User: A tryptophan sits on a strand beside two helices rich in acidic residues, in a plasmid stabilisation system protein from Flavobacteriales. What does an antibody Fv need to fit this site?

Target: MEVRWTEEAAKKLEDNLDFWIEKNKSNEYSLKIIQQVELVEKAISENPYFLANYIKSLNLYKRNFFNGKFSLLYEVIEEQGLIYIKLFRSNREKPID

Starting Fv: VH: QVQLQESGPGLVKPSETLSLTCTVSGFSVKYQNWHWVRQAPGKGLEWLGVINSSRRTTYNTPFTSRLTISVDTSKNQFSLKLSSVTAADTAVYYCARELFFYFDHWGQGTLVTVSS VL: EIVLTQSPDFQSVTPKEKVTITCRASQSVGIYLHWYQQKPDQSPKLLIKHTNMLESGIPSRFSGSGSGTDFTLTINSLEAEDAATYYCQQYRNNRTTFGQGTKLEIK

Predicted structure:
């Protein structure tokens, strides 16, 4: 299935990458994050339901990655073969239910 | 597979408006960010501008007064209009899709010549 | 505006040699530095994304490195098909710029 990102989700990812570059004064951790995003995106594209939890209140699937440090929240549109990443977040944030 | 194809007139007269369309297949233009880039003969790549999924535009500073980028979701297309052209606007024009802050798909390019 | 300056502008190279192209940014671009190859009469093709991540289908002889303002593209054992013009690109704050290009020719 094809994976697409909303502007909001892409901005959240960019903000997180920039935060770690500034905090660490190094690109190293942000490079690891973006590599893990590409890996999980590929896994989602192959099977969007595997290792994902459905969040009824949002009507979205949640997939944790990078040892549970981050999540993608996404909608699956099977009839169009499409997956929409609507949120990227750090799991140190307030829980979403 | 995602494919981009530029179309429009190959010849435009000075002072007129250059108008190009990028037709996208295999992906909806309402998502991600869509760019125009040009390349004058024998020169490097010059970014013109972007339209994002919220239809907000950002233009390269030299073009802010002349450039308009728009989207037609019903035709799955995005377009460029560059007003008041001169010979300096002669170039190959590319459309491109942005993914994660890089361009993963490019159109094949179309030459536009500005000449009397 | 972030200006990218590539070096060299032009290089004539022998097959199987190691080639290094540099890109210097006028201010820090974080990880958001990418490399493209363009052969005559063709569109640019993505080689390296986010400083050092090889794009799918690109030969492993290509690699990227750098941080902050100083970045390099390395071709480790040049092949004749690598004759092309190479561009670096930065993308920050919904604005992107390209370096002026580096043309490689095979001797």
């Amino acid at each position: 299935m094809e994976v697409r990102w909303t502007e909001e989700a892409a901005k959240k990812l960019e903000d997180n990458l920039d935060f770690w570059i500034e905090k660490n004064k190094s690109n190293e951790y942000s490079l690891k994050i973006i590599q893990q995003v590409e890996l999980v995106e590929k896994a989602i594209s192959e099977n969007p339901y595997f290792l994902a939890n459905y969040i009824k209140s949002l009507n979205l699937y949640k997939r944790n990655f990078f040892n549970g440090k981050f999540s993608l929240l996404y909608e699956v549109i099977e009839e169009q073969g499409l997956i929409y990443i609507k949120l990227f977040r750090s799991n140190r944030e307030k829980p979403i239910d | 597979q995602v494919q981009l194809q530029e179309s429009g007139p190959g010849l435009v007269k000075p002072s007129e408006t250059l108008s190009l369309t990028c037709t996208v297949s295999g992906f909806s233009v309402k998502y991600q960010n869509w760019h125009w880039v040009r390349q004058a003969p024998g020169k490097g790549l010059e970014w013109l501008g972007v339209i994002n999924s919220s239809r907000r535009t950002t233009y390269n500073t030299p073009f802010t007064s002349r450039l308009t980028i728009s989207v037609d979701t019903s035709k799955n297309q995005f377009s460029l209009k560059l007003s008041s052209v001169t010979a300096a606007d002669t170039a190959v024009y590319y459309c491109a899709r942005e993914l994660f802050f890089y361009f993963d798909h490019w159109g094949q390019g179309t030459l536009v010549t500005v000449s009397s | 505006e972030i200006v990218l300056t590539q070096s060299p502008d032009f290089q004539s190279v022998t097959p199987k040699e190691k080639v290094t192209i540099t890109c210097r940014a006028s201010q820090s671009v974080g990880i958001y530095l990418h490399w493209y190859q363009q052969k005559p009469d063709q569109s640019p093709k993505l080689l390296i994304k986010h400083t050092n991540m090889l794009e799918s289908g690109i030969p492993s002889r290509f690699s990227g490195s750098g941080s902050g303002t100083d970045f390099t593209l390395t071709i480790n054992s040049l092949e004749a098909e690598d004759a092309a013009t190479y561009y670096c690109q930065q993308y920050r704050n919904n604005r992107t710029t390209f370096g002026q290009g580096t043309k490689l020719e095979i001797k």

Expert: The structures and outcomes that address this are all computed by a model, not measured. Binder residues are marked HC (heavy chain) or LC (light chain) and numbered sequentially along each chain; unmarked residues are the target's. Each round is compared with the reference, the best design so far.

User: What do HC F101→H and LC I31→W do?

Expert: The pair scores below the starting design. HC F101, in CDR-H3, originally rests against E14, and LC I31, in CDR-L1, against N27 and L31. The variant cannot be placed reliably, so its contacts are unknown.

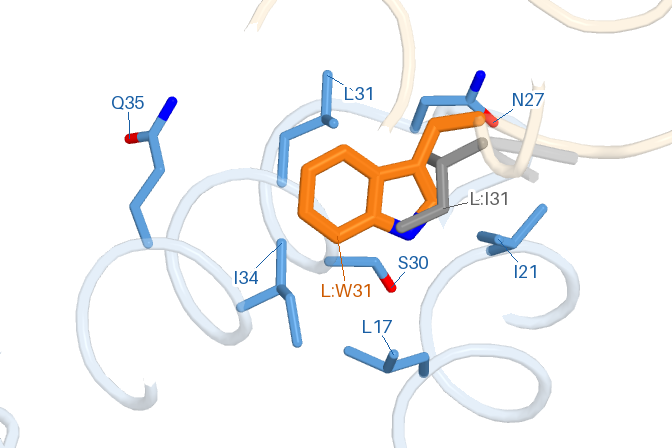
LC I31→W overlaid on the reference pose near N27 and L31, with the old side chain gray, the new orange and target residues blue. Throughout, dashed lines are the polar contacts of just the one model drawn; the text counts only contacts that most of the models share.

User: And a smaller residue there, LC I31→S, with HC Q32→Y?

Expert: Predicted binding is weaker. Serine may give up the isoleucine's packing, while HC Q32, in CDR-H1, only grazes R4 and W5 beforehand. With the new pose uncertain, neither edit can be singled out.

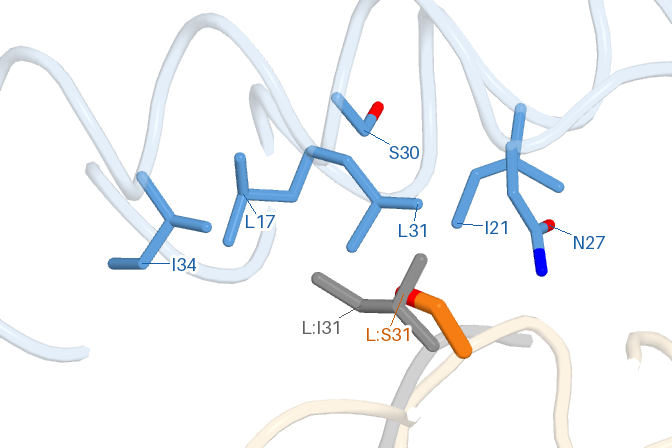
LC I31→S overlaid on the reference pose near N27 and L31.

User: What about LC M53→Q alone, in CDR-L2?

Expert: It scores below the reference. The methionine lies against Q35 and E38. No dependable pose emerges, but a polar amide may cover their aliphatic stems less well.

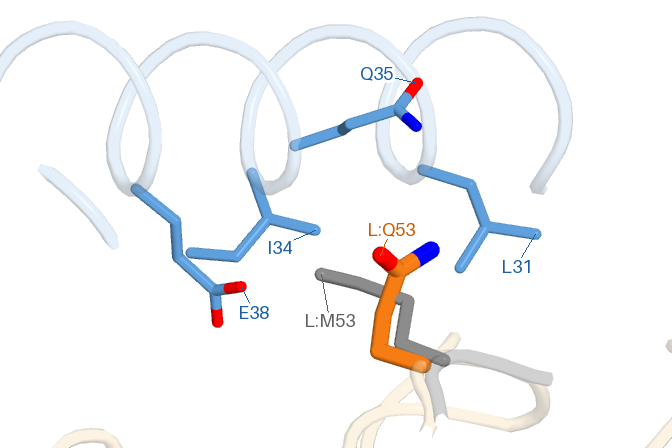
LC M53→Q beside Q35 and E38.

User: How does LC G30→V fare?

Expert: It is predicted to bind more weakly. The glycine's backbone hydrogen-bonds to N27. Valine, branched near the backbone, might disturb CDR-L1, though the variant's placement is unresolved.

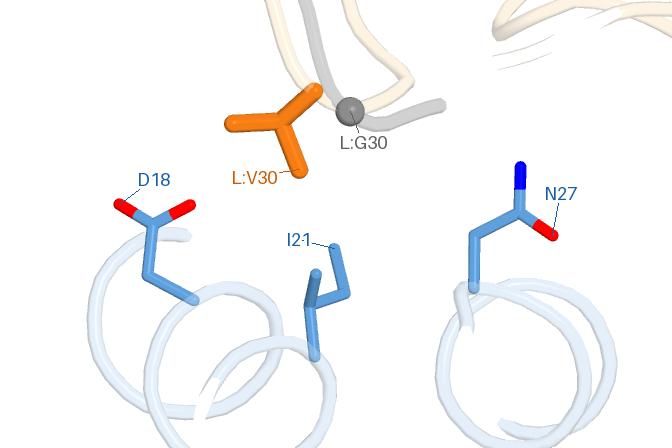
LC G30→V near D18, I21 and N27.

User: Suppose HC Q32→W, HC F100→V and LC I31→H come together?

Expert: They score below the reference. HC F100, in CDR-H3, fits among W5, L13, V37 and E41, a space valine may underfill. The packing of LC I31 is also at stake, and no trustworthy pose separates the causes.

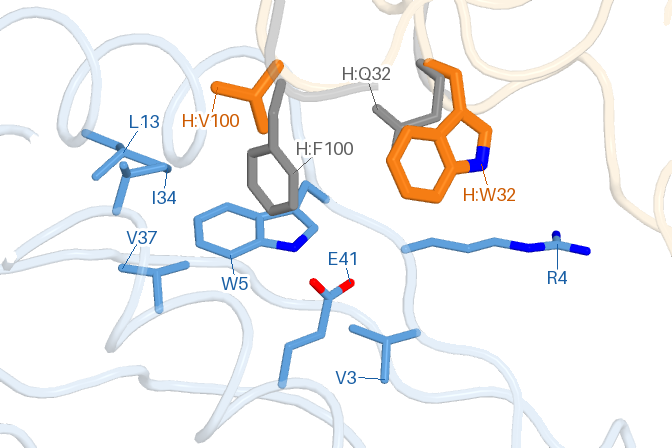
HC F100→V and HC Q32→W overlaid on the reference pose near R4, W5 and E41.

User: What comes of HC S28→E with HC Q32→V?

Expert: They score about level, so the start remains the reference. Valine packs against R4, which glutamine only brushes, to no evident benefit. HC position 28 has no steady contact either way.

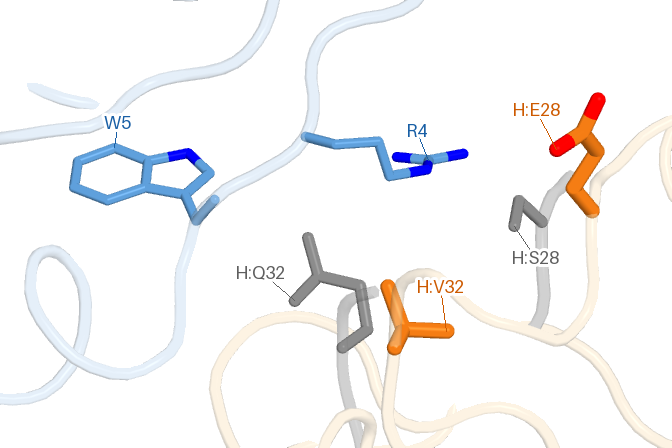
HC Q32→V and HC S28→E near R4 and W5.

User: And HC G26→I with HC F100→H?

Expert: This variant scores far above the reference and replaces it. Histidine keeps the packing against W5 and E41 and adds a hydrogen bond to E41, whereas HC I26 loses the glycine's faint touch on E2. A polar ring plausibly suits a spot shared by tryptophan and glutamate, although the round does not isolate it.

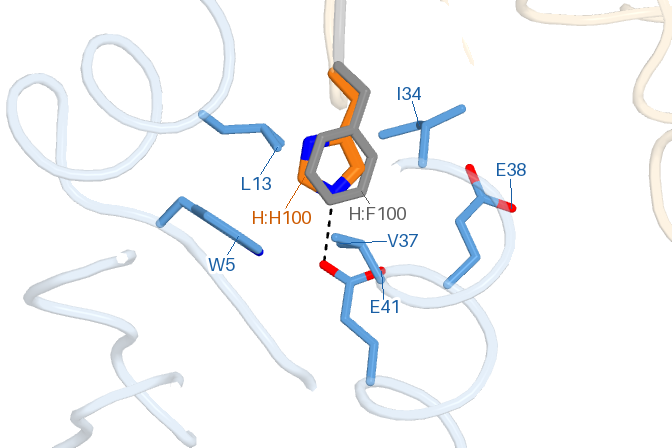
HC F100→H among W5, L13, V37 and E41.

User: What happens with LC G30→S, LC H50→E and LC R92→A?

Expert: Binding is predicted to be far weaker. The original residues supply a backbone bond to N27, packing on I34 and a salt bridge to D18, respectively. The new contacts are uncertain, but removing a positive charge and adding a negative one probably suits these acidic helices poorly.

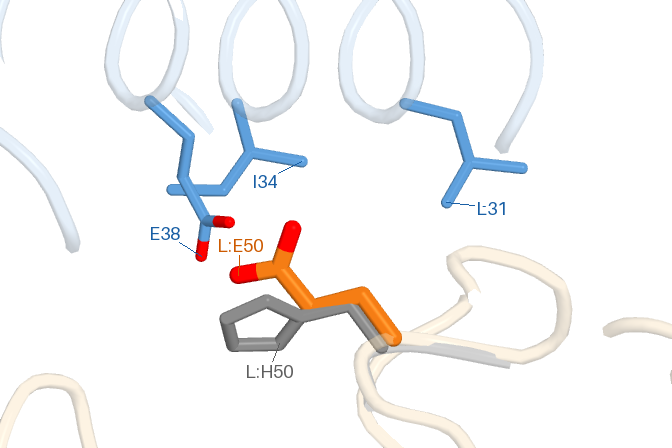
LC H50→E overlaid on the reference pose near L31, I34 and E38.

User: How about HC F101→N?

Expert: It is predicted to bind more tightly and is carried forward. Asparagine only skims E14, where phenylalanine packs, but LC Y32 now leans on E14 and HC Y31 on I77. Other contacts disappear, including the bond from HC Y102 to E38, so the reason is unclear.

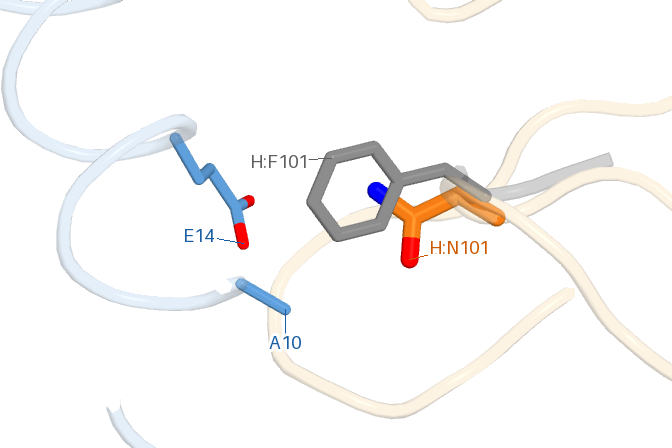
HC F101→N beside A10 and E14.

User: What do HC D104→E and LC R92→E give?

Expert: They score far below the reference. Salt bridges from HC D104 to R4 and from LC R92 to D18 vanish, and neither glutamate finds a steady partner. Charge reversal beside D18 is a likely cost, though the longer HC acid may matter too.

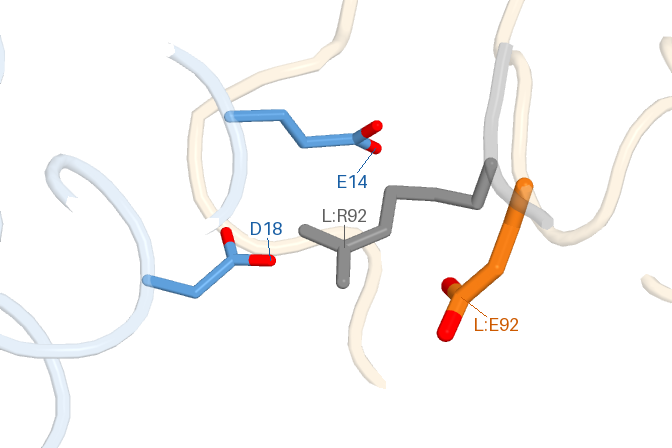
LC R92→E near E14 and D18.

User: And HC N101→W?

Expert: Tryptophan scores above asparagine, giving a new reference. It replaces a glancing touch on E14 with packing across L13, E14 and L17, and the bond from HC Y102 to E38 returns. Since phenylalanine trails asparagine, the advantage seems to lie in reaching the leucines rather than in aromaticity itself.

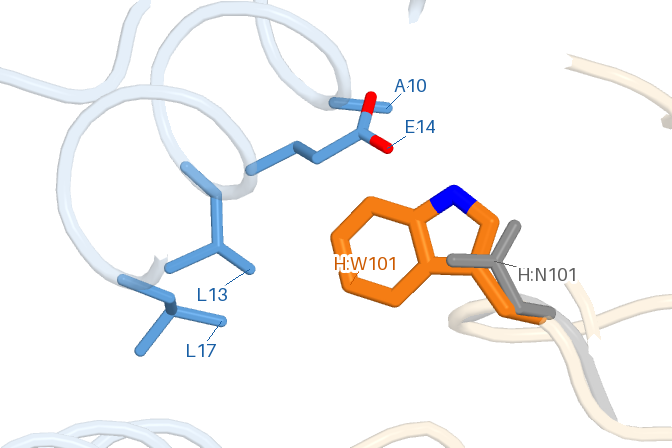
HC N101→W beside L13, E14 and L17.

User: What about HC N33→H, HC S53→Y and HC S54→R?

Expert: Weaker binding is predicted. Tyrosine gains packing and a bond to the backbone of E7, but histidine loses the asparagine's hydrogen bond to E7, and arginine, like the serine it replaces, hardly reaches it. The lost bond may outweigh the gains.

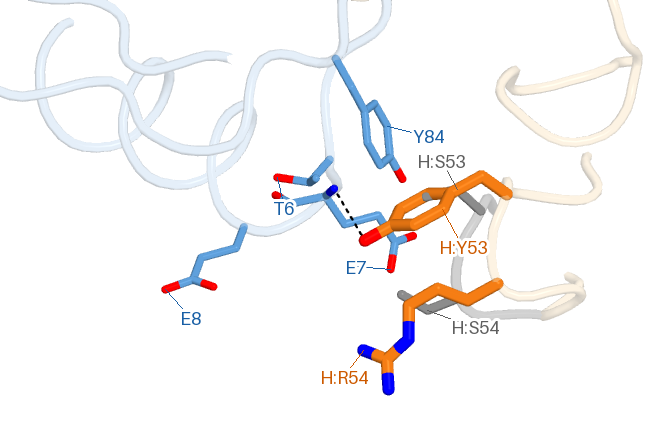
HC S53→Y and HC S54→R around E7 and Y84.

User: How do HC F27→I, HC W101→V and LC K49→R compare?

Expert: This round scores far below the reference. Isoleucine loses the packing on E2, and valine that on L13, E14 and L17, while arginine preserves the salt bridge to E38. That suggests the lost rings are responsible, in unknown shares.

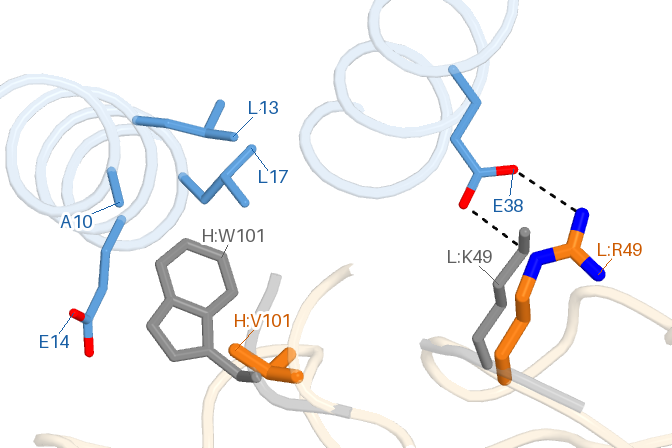
HC W101→V and LC K49→R with L13, E14, L17 and E38.

User: What does HC Y31→G do?

Expert: Predicted binding is essentially unchanged, and the reference stays. The tyrosine's packing on I77, L82 and Y84 goes, but the backbones of HC S28 and HC K30 now bond to R4, perhaps compensating.

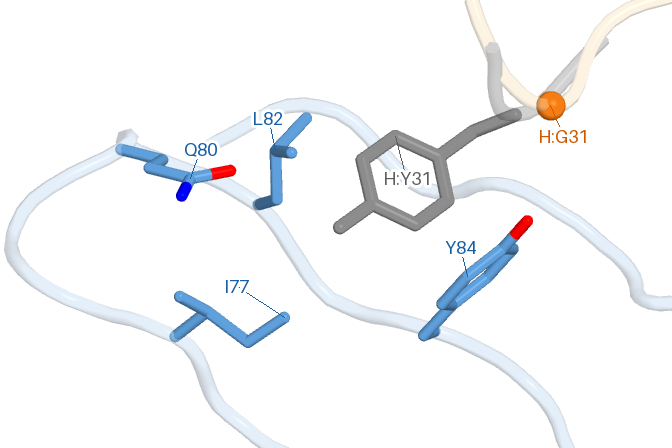
HC Y31→G near I77, L82 and Y84.

User: What follows from HC R97→K, HC L99→K and HC H100→A, all in CDR-H3?

Expert: The trio is predicted to bind more weakly. HC K97 loses the arginine's salt bridge to E2, and alanine gives up the histidine's packing on W5 and its hydrogen bonds to W5 and E41. HC K99 merely brushes E41, much as leucine brushes R4. Either loss could explain the drop, and a new salt bridge from HC R56 to E7 apparently does not offset it.

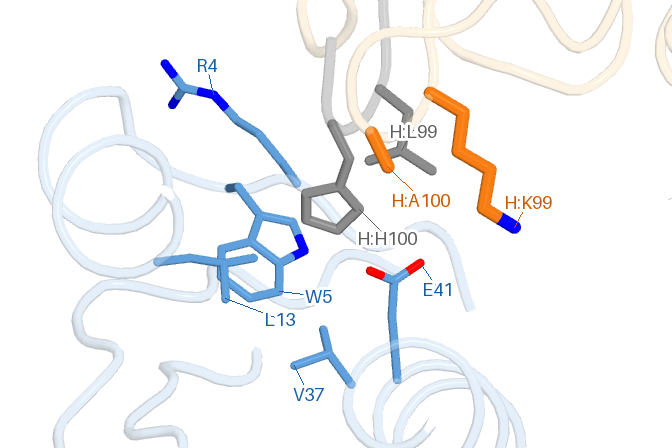
HC H100→A and HC L99→K near R4, W5 and E41.

User: And HC Y31→G together with LC T51→I and LC T96→Y?

Expert: The combination scores above the reference, and all three edits are kept. Glycine makes the same trade as before. LC position 51 shifts from grazing L31 to grazing N27, and LC position 96 has no steady contact before or after. As glycine alone is neutral, the LC edits appear to contribute, but the contacts do not show how.

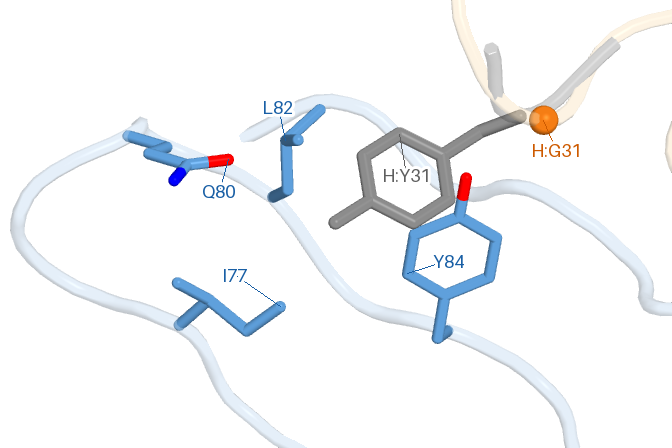
HC Y31→G beside I77, Q80, L82 and Y84.

User: What is the effect of LC G30→W?

Expert: It scores on a par with the reference and is not kept. Glycine by now only skims I21 and N27, whereas tryptophan lies against D18 and I21. Meanwhile LC I31 loses its packing on I34 and LC R92 its salt bridge to E14, so gains and losses may cancel. Bulk alone therefore seems an unlikely reason for valine's earlier drop at this position.

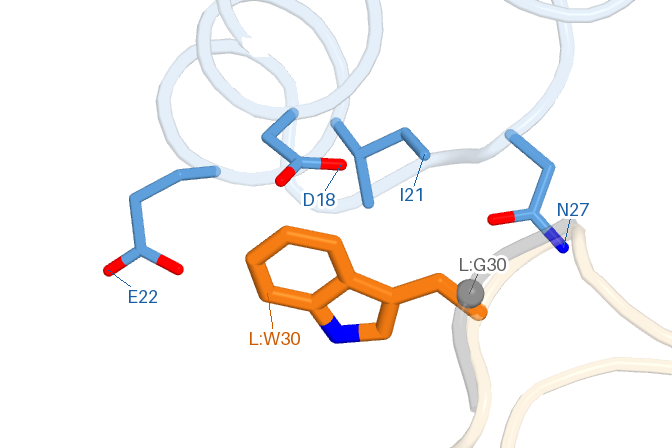
LC G30→W near D18, I21 and N27.

User: How do HC F27→N and LC I51→Q fare?

Expert: Predicted binding holds steady, so the reference stands. Asparagine swaps the ring's packing on E2 for a hydrogen bond to it. Glutamine bonds to N27 and rests on L31, where isoleucine hardly reaches N27. The ring at HC position 27 thus looks replaceable, at least in this pairing, and added hydrogen bonds need not raise the score.

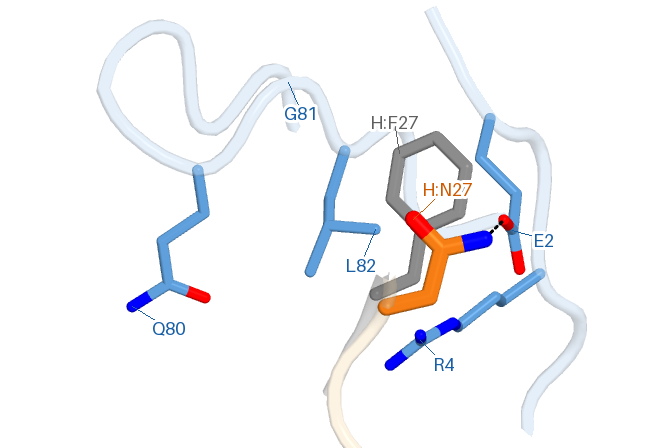
HC F27→N near E2 and R4.

User: Which design comes out best, and what does this target want from a binder?

Expert: The best carries HC G26→I, HC Y31→G, HC F100→H, HC F101→W, LC T51→I and LC T96→Y. It scores far above the start, and its interface is predicted with confidence.

Best Fv: VH: QVQLQESGPGLVKPSETLSLTCTVSIFSVKGQNWHWVRQAPGKGLEWLGVINSSRRTTYNTPFTSRLTISVDTSKNQFSLKLSSVTAADTAVYYCARELHWYFDHWGQGTLVTVSS VL: EIVLTQSPDFQSVTPKEKVTITCRASQSVGIYLHWYQQKPDQSPKLLIKHINMLESGIPSRFSGSGSGTDFTLTINSLEAEDAATYYCQQYRNNRYTFGQGTKLEIK

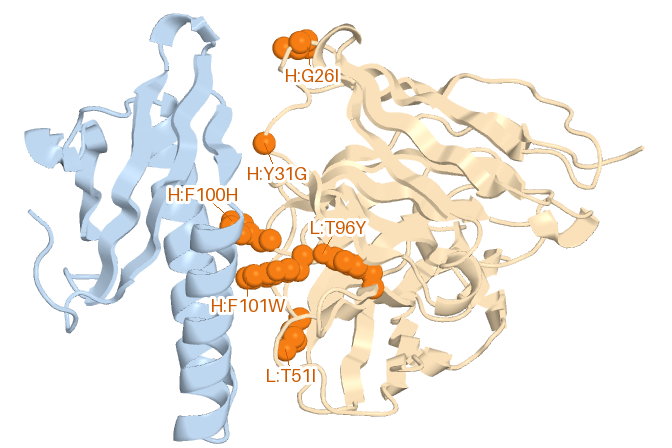
The whole final complex, with the target pale blue, the binder pale orange and the side chains that differ from the start as orange spheres.

The predictions favor two rings in CDR-H3: a histidine at HC position 100 that packs against W5 and bonds to E41, and a tryptophan at HC position 101 that spans L13, E14 and L17. Variants with valine at either position, or alanine at the first, score lower, always alongside other edits.

Around them, the predictions favor positive or hydrogen-bonding partners for the target's acids. HC R97 meets E2, the polar side chains of CDR-H2 surround E7, LC R92 pairs with E14 and D18, and LC K49 and HC Y102 share E38. Nonpolar side chains appear to suit the helix surface under LC I31 and LC M53, while HC position 31 can do without a side chain when nearby backbone reaches R4. The edits to be wary of are those that shrink the central rings to small aliphatic groups, make those nonpolar LC contacts polar, or put an acid at LC position 50 or 92.